Side-chain replacements in a minibinder against a retropepsin-like aspartic protease

The target is a retropepsin-like aspartic protease from Enterobacteriaceae, possibly a single domain of it.

Target sequence: MAENWLISSALGNEMAINLPIYFMNDSGELSTTPQPKAVPVIAVTFAAADKDNHYHMPSPEKHQSVMVLIDTGATACYIDNNFADELELPVTREIQVQGGTSTINSTSRRAIMSLTLDGRLFSQEFHATPLVDNGRHFKAILGMEFLQHCTFTLDYKNNKFELLFNS

Starting 68-residue binder: MKKKKFASDDEGVRYLLKEAAKVAKERGNEEAMKAVERLSAMYERGGDLKAIMYRLYVLIDILELLAQ

Modelled complex:
């Protein structure tokens, strides 16, 4: 099993960090308040580790920021396969996934996520899948493998929507 | 934000600190302004220039993403 970890540099790792939640509707539009049929998403910057840097720091040359689905119904984290290729994310293992009546080959990829506006970095393994080709408006999904490090509050009664990351 | 080529990492960090401060102020984003201050402090005490530069790119990218 691949290891997932914080990349610490100058800030202490004991502080919980707030990952602001937005709501994305069927058309891919964002709101700060819940909307009918909207799903909770957060902004994340993805990059591969810098090939010339043995400290697992991200490459400054290739990174992209996208909205990512929070999905308590997923065990693993998932990333769009074309997005992963565009970022040149290293393959950590080859995997097989069920594709209709046949098994298809896919990969697991490792990305460095930037989780805060000042770049708190976390290394996370993702299963590559054709999210965008299957009609999704997001390029990655954070499942329970990541969410186990979080306090996730989705409280419509009190209008409180928080994702607190405390790894 | 589109990546620029800089003559040095030091020049890059100085440029990006200025740009990030400008964008954070234009958007009225208090958390972004605080993040820029923390990154500036890291630069002044001799922090890892490539790490600081990356974090500045991330900050600007997120602000641009949220403004779409």
């Amino acid at each position: 099993m691949a290891e997932n970890w914080l990349i610490s540099s100058a800030l202490g790792n004991e502080m919980a960090i707030n990952l602001p939640i937005y709501f994305m509707n069927d058309s891919g539009e964002l709101s700060t308040t819940p909307q009918p049929k909207a799903v909770p998403v957060i902004a994340v910057t993805f990059a591969a580790a810098d090939k010339d840097n043995h400290y697992h720091m991200p490459s400054p040359e290739k990174h992209q920021s996208v909205m990512v689905l929070i999905d308590t119904g997923a065990t693993a984290c998932y990333i769009d396969n074309n997005f992963a290729d565009e970022l040149e994310l290293p393959v950590t293992r080859e995997i097989q996934v069920q594709g209709g009546t046949s098994t298809i080959n896919s990969t697991s990829r490792r990305a460095i996520m930037s989780l805060t506006l000042d770049g708190r970095l976390f290394s996370q393994e993702f299963h590559a899948t054709p999210l965008v080709d299957n009609g999704r408006h997001f390029k990655a999904i954070l499942g329970m493998e990541f969410l186990q490090h979080c306090t996730f509050t989705l409280d419509y009664k009190n209008n409180k929507f928080e994702l607190l990351f405390n790894s | 934000m589109k990546k620029k080529k800089f003559a040095s990492d030091d020049e890059g960090v100085r440029y990006l600190l200025k740009e990030a401060a400008k964008v954070a102020k234009e958007r009225g984003n208090e958390e972004a302004m605080k993040a820029v201050e923390r990154l500036s402090a890291m630069y002044e005490r001799g922090g890892d220039l490539k790490a600081i530069m990356y974090r500045l790119y991330v900050l600007i990218d997120i602000l641009e993403l949220l403004a779409q």

All structures and binding outcomes here are computed predictions, not measurements.

The first design, I62A, is likely to be very detrimental to binding relative to the starting binder, which is the incumbent. I62, on the binder's third helix, rests against target A43 and L117, and with alanine there the complex cannot be modeled reliably. A lone methyl group is probably too small to cover this hydrophobic patch.

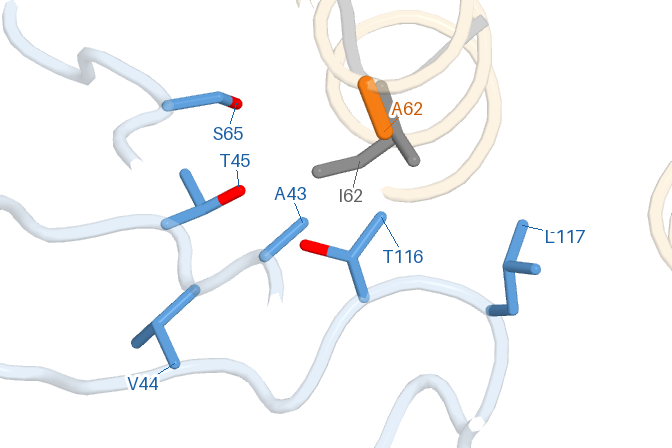
I62A near target A43, T45 and L117, with the old side chain gray, the new one orange and target residues blue. Each close-up shows one of several predicted models, with close polar atoms joined by dashes; the text goes by what most predictions agree on, which may be fewer bonds.

According to the prediction, K3E/I62L makes the binder worse at holding the target. K3, in the binder's N-terminal loop, hydrogen-bonds to target H63 and the backbone of P60. The variant has no dependable placement. Glutamate may be unwelcome near target E61, or leucine's different branching may fit A43 and L117 poorly, but the two effects cannot be separated.

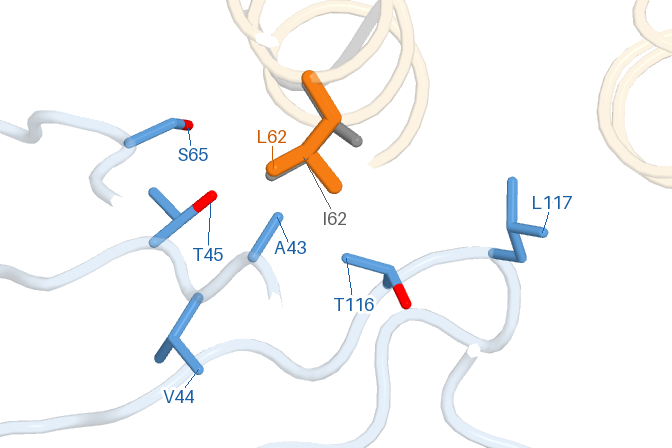
I62L with target A43, T45 and L117.

The R45D/Y54M/R55F variant is predicted to be a far worse binder than the incumbent. Binder R45 has no persistent contact, but on the third helix Y54 lies against target P58 and H63 and hydrogen-bonds to S114, while R55 hydrogen-bonds to the G119 backbone. Neither methionine nor phenylalanine can supply those side-chain bonds, which may be why no reliable complex emerges.

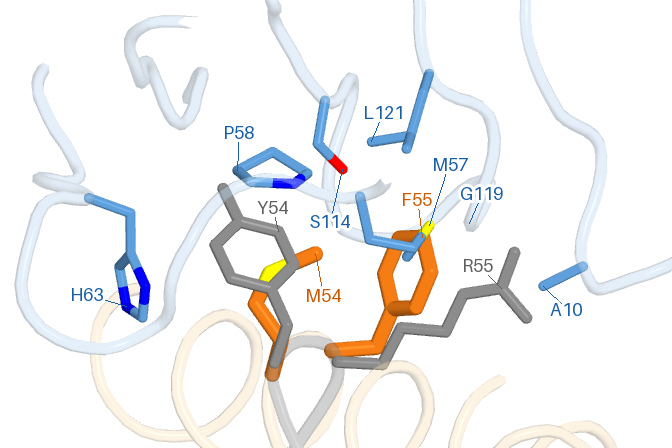
Y54M and R55F among target P58, H63, S114 and G119.

For D61L, the computed call is that binding is about flat. Binder D61 only grazes target H63 and S65, whereas leucine settles against S65 and V66. The binder shifts, gaining contacts with target T45, M57 and P60 but losing others, including the salt bridge from its R38 to D118 and the bond from its R55 to G119. Gains and losses appear to cancel, and the incumbent stays.

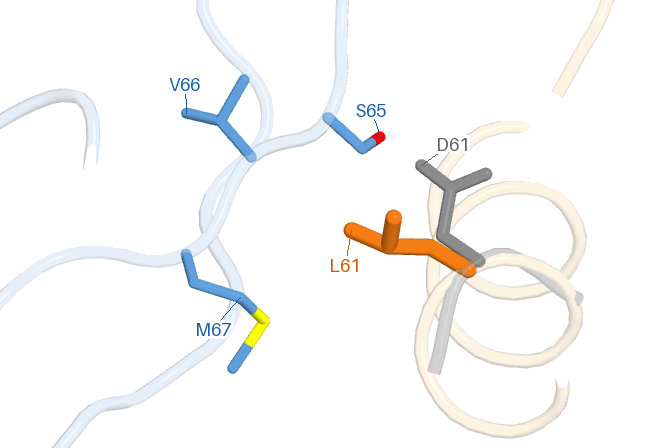
D61L beside target S65, V66 and M67, with the old binder superposed on the new pose.

The modeled interaction of R55I/V58A/L65I loses strength against the incumbent. All three sites lie on the binder's third helix. I55 touches target A10 and G119 but cannot make the backbone hydrogen bond, A58 keeps T45 but gives up S114, and I65 loses V66. The salt bridge to target D118 also disappears. Several small losses plausibly add up.

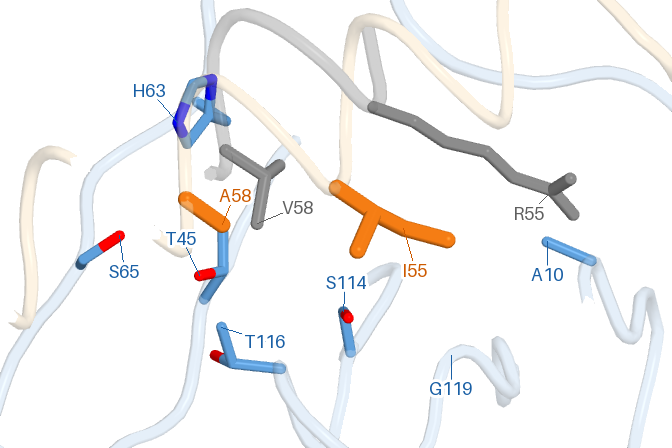
R55I and V58A with target A10, T45, S114 and G119.

K3P is likely to be beneficial for binding. Proline gives up the lysine's hydrogen bonds and sits against target P60 and E61, while binder A51 gains a contact with M57 and binder A35 loses one with L117. The lysine's bonds are evidently dispensable, and a stiffer binder loop may cost less to hold against the target. This design becomes the incumbent.

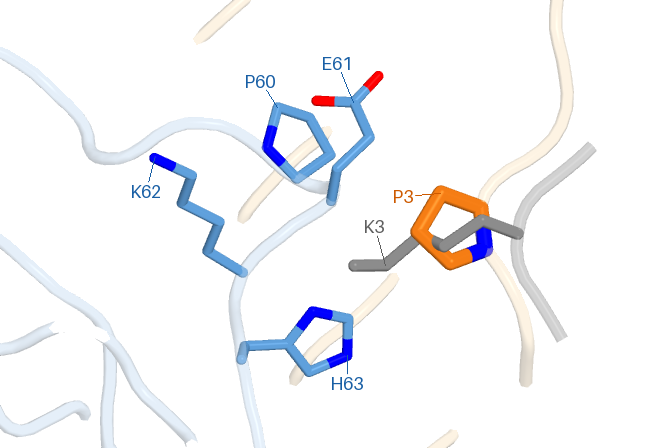
K3P beside the target loop from P60 to H63.

According to the prediction, I52L/Y54W weakens the binder's hold. Binder position 52 goes from a marginal contact with target A10 to none that persists. W54 keeps the tyrosine's partners, target M57, P58, P60, H63 and L121, and adds T45. The contacts do not explain the decline, although they suggest that a larger ring is no guarantee of a better fit.

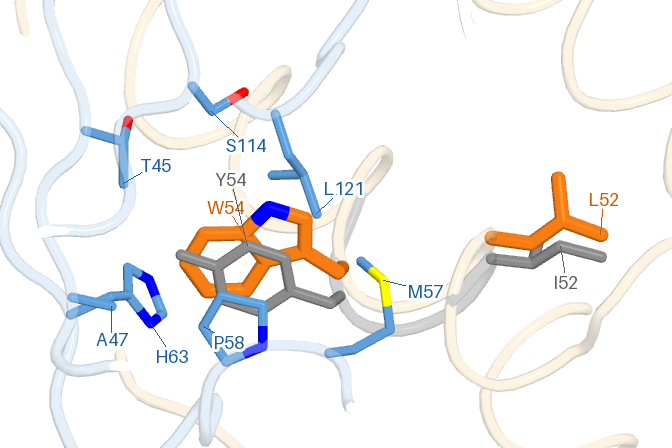
I52L and Y54W with target T45, M57, P58, H63 and L121.

V58A/L65R is expected to be a far worse binder than the incumbent. Binder V58 covers target T45 and S114, and binder L65 lies along the target strand at S65, V66 and M67. The variant cannot be placed with confidence. Shrinking one hydrophobic side chain and putting a charge on the other probably undermines the helix's seat on these strands.

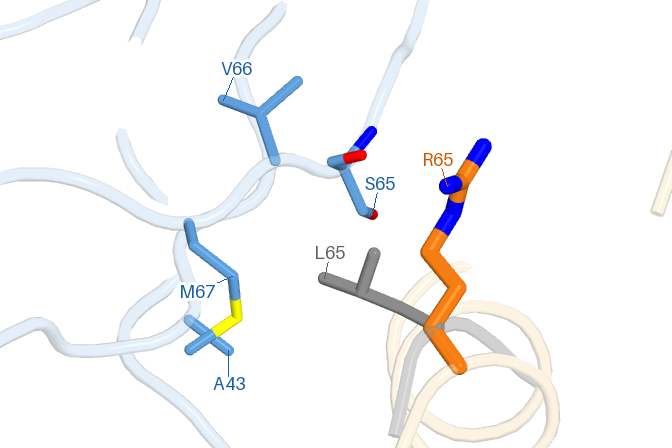
L65R near target A43, S65, V66 and M67, with the variant superposed on the earlier design's pose.

For D61N/I62T/L66I, predicted binding is sharply up. In the incumbent, D61 hydrogen-bonds to target S65, which N61 merely brushes. T62 contacts target L117 rather than A43, and I66 keeps the leucine's contact with Y22. Elsewhere, binder Y54 regains its bond to S114, and K50 meets target P60 as P3 leaves it. Threonine shares isoleucine's β-branching, which alanine and leucine lack, so shape may matter at position 62. No single replacement can be credited, and all three pass into the new incumbent.

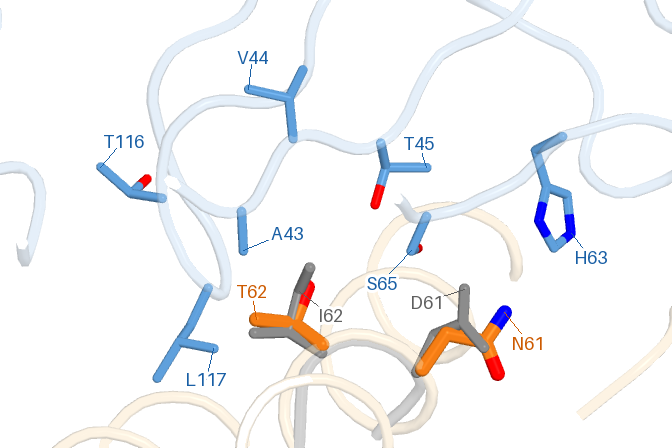
D61N and I62T with target A43, H63, S65 and L117.

The computed interaction of A35K/L59M/L65N loses a great deal of strength, and no trustworthy complex is obtained. Binder A35, on the second helix, touches target D118, and L59 just reaches L117. Binder L65 has the broadest footprint of the three, over target A43, S65, V66 and M67. A shorter, polar asparagine there is a plausible cause, though the other replacements may contribute.

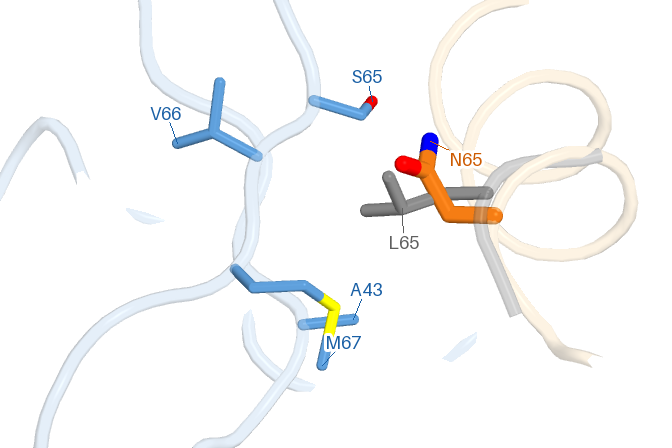
L65N near target A43, S65, V66 and M67, with the variant superposed on the earlier design's pose.

L39F/K50R/L59K is likely to be very detrimental to binding. In the incumbent, L39 has no lasting contact, K50 leans on target P60 and L59 lies at the edge of target L117. The variant's position on the target is uncertain, so its contacts offer no explanation. A charged lysine beside that hydrophobic leucine is one candidate.

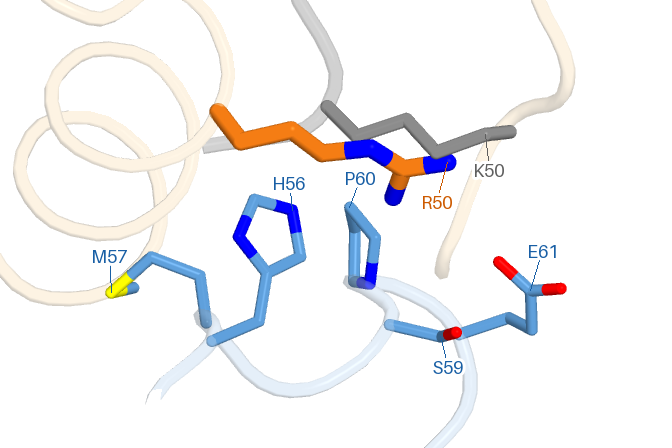
K50R near target M57, S59, P60 and E61.

According to the prediction, L39F/L59I makes the binder better at holding the target. F39 reaches from the second helix to target D118, I59 turns a marginal contact with L117 into a steady one, and binder Y54 adds T45. Both replacements seem to improve coverage of the same target loop, and both join the incumbent. Since F39 is tolerated here, the preceding decline more probably involves K50R or L59K.

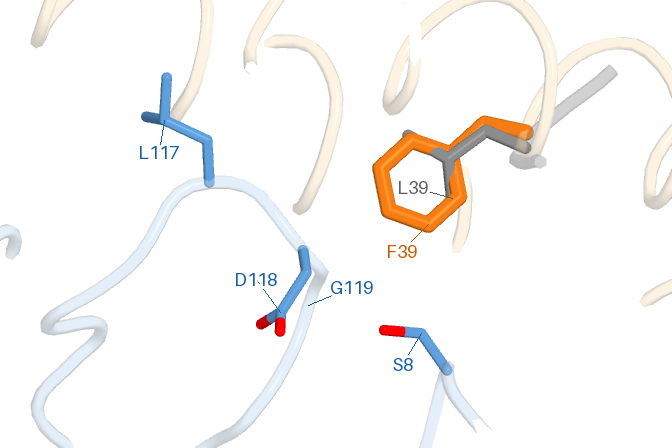
L39F beside target L117, D118 and G119.

P3E/F39R/Q68E is modeled as a worse binder than the incumbent. E3 hydrogen-bonds to the backbone of target K62, R39 and binder R38 form salt bridges with D118, and E68 loses the binder's faint C-terminal contact with target M24, G28 and L30. Meanwhile binder Y54 parts from A47, and R55 loses its packing against M57 and G119. The exposed polar links apparently fail to compensate.

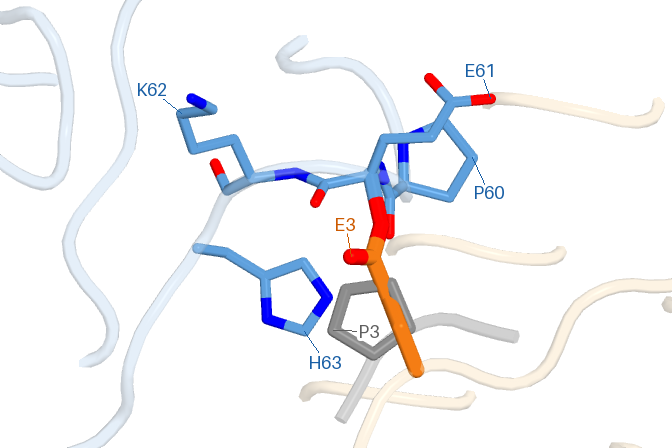
P3E beside target P60, E61, K62 and H63.

For F39L/I66E, predicted binding is sharply down. The binder shifts, and L39 meets target L11 instead of D118. E66 hydrogen-bonds to target Y22 and lies against it and A43, while binder contacts from P3 to H63, E31 to L117 and K50 to P60 are lost. Leucine at 39 served in earlier incumbents, so suspicion falls mainly on the carboxylate, which would be costly to strip of water on this largely nonpolar patch.

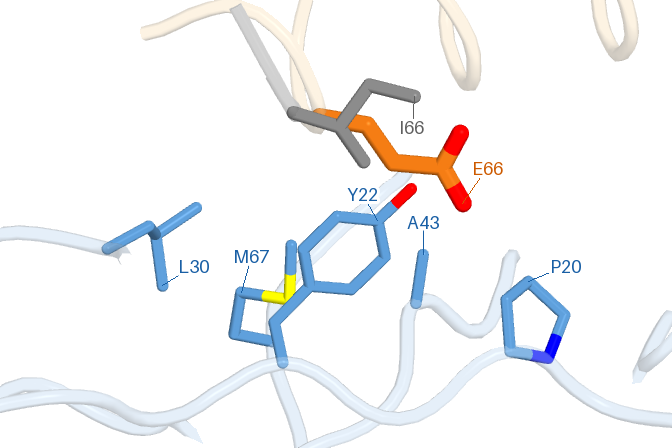
I66E with target Y22, L30, A43 and M67.

The modeled interaction of Y54W/R55S is far weaker than the incumbent's. W54 keeps most of the tyrosine's neighbors and adds target L121, but loses P60 and the hydrogen bond to S114. S55 only skims the target, giving up the arginine's contact with M57 and its bond to the G119 backbone. Losing both adjacent hydrogen bonds probably outweighs the new contacts that the binder's second helix makes with target A10 and L11.

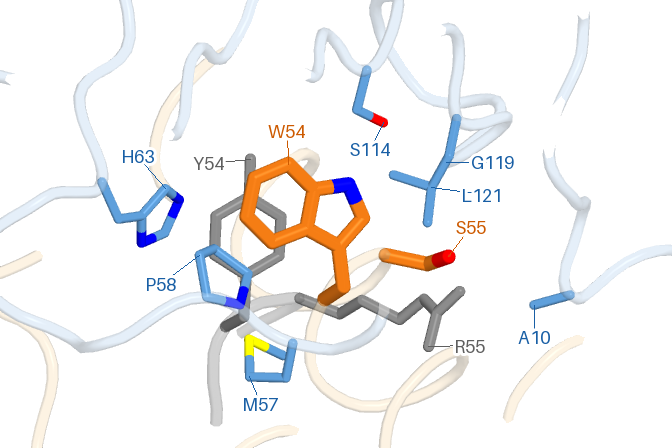
Y54W and R55S among target M57, P58, H63, S114 and G119.

K50M is likely to be neutral for binding. Methionine rests on target P60 as lysine does, although binder Y54 loses its contact with T45. This suggests that the site uses the aliphatic length of the side chain more than its charge. The incumbent is retained.

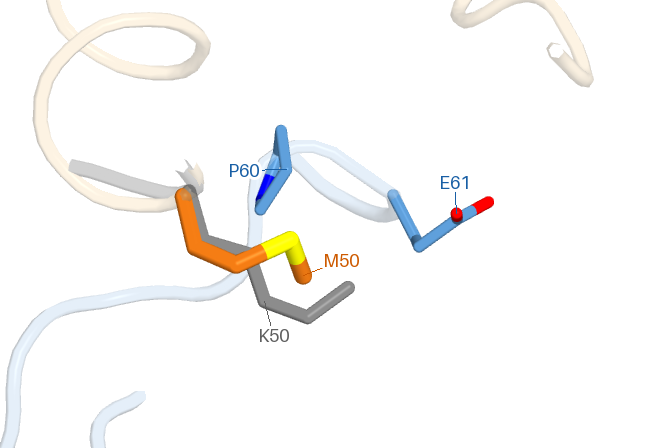
K50M beside target P60 and E61.

According to the prediction, S8T/K34A/I66L leaves the binder about as good at holding the target. Binder positions 8 and 34 make no consistent contact before or after. L66 keeps target Y22 and adds M67, while binder L65 loses A43. Leucine and isoleucine seem interchangeable here, which hints that the earlier gain from D61N/I62T/L66I owes more to positions 61 and 62. The incumbent is unchanged.

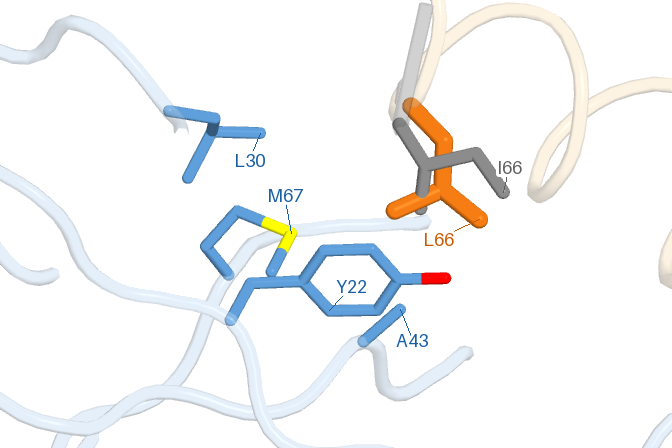
I66L with target Y22, L30, A43 and M67.

The best design overall carries K3P/L39F/L59I/D61N/I62T/L66I. It is predicted to bind far better than the starting binder, with a confidently modeled interface.

Final sequence: MKPKKFASDDEGVRYLLKEAAKVAKERGNEEAMKAVERFSAMYERGGDLKAIMYRLYVIINTLELIAQ

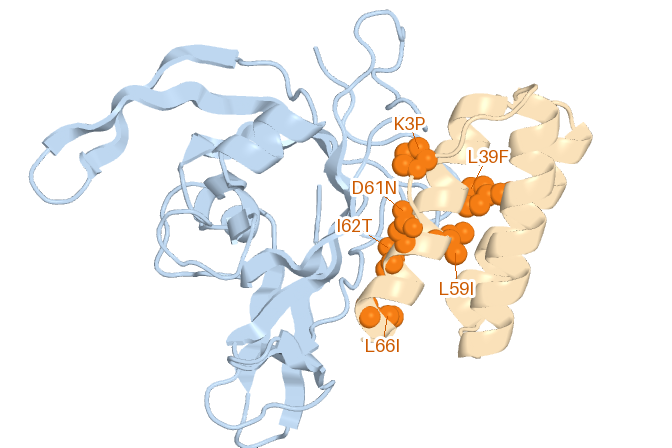
The final complex, with the target pale blue, the binder pale orange and side chains that differ from the start as orange spheres.

The predictions favor a binder whose third helix lays mostly uncharged side chains across the target's strands and adjoining loops. Binder Y54 is central, spanning target T45, A47, M57, P58, P60 and H63 and bonding to S114, with R55 bonding to the G119 backbone. Valine at 58 suits target T45 and S114, and the β-branched I59 and T62 suit L117. Leucine at 65 covers target A43 and S65 through M67, and either isoleucine or leucine at 66 serves against Y22. At the margins, the favored design has proline at 3 beside target E61 and H63, phenylalanine at 39 against D118 and asparagine at 61, while lysine or methionine at 50 suits target P60.

The predictions disfavor alanine at binder position 62. With less certainty, because these replacements come in combinations, they also disfavor replacing Y54 or R55, shrinking V58, placing charge at 59, 65 or 66, and putting a polar amide at 65. Extra salt bridges or a larger ring do not ensure stronger predicted binding, and the target appears to reward close fit with the central hydrogen bonds preserved.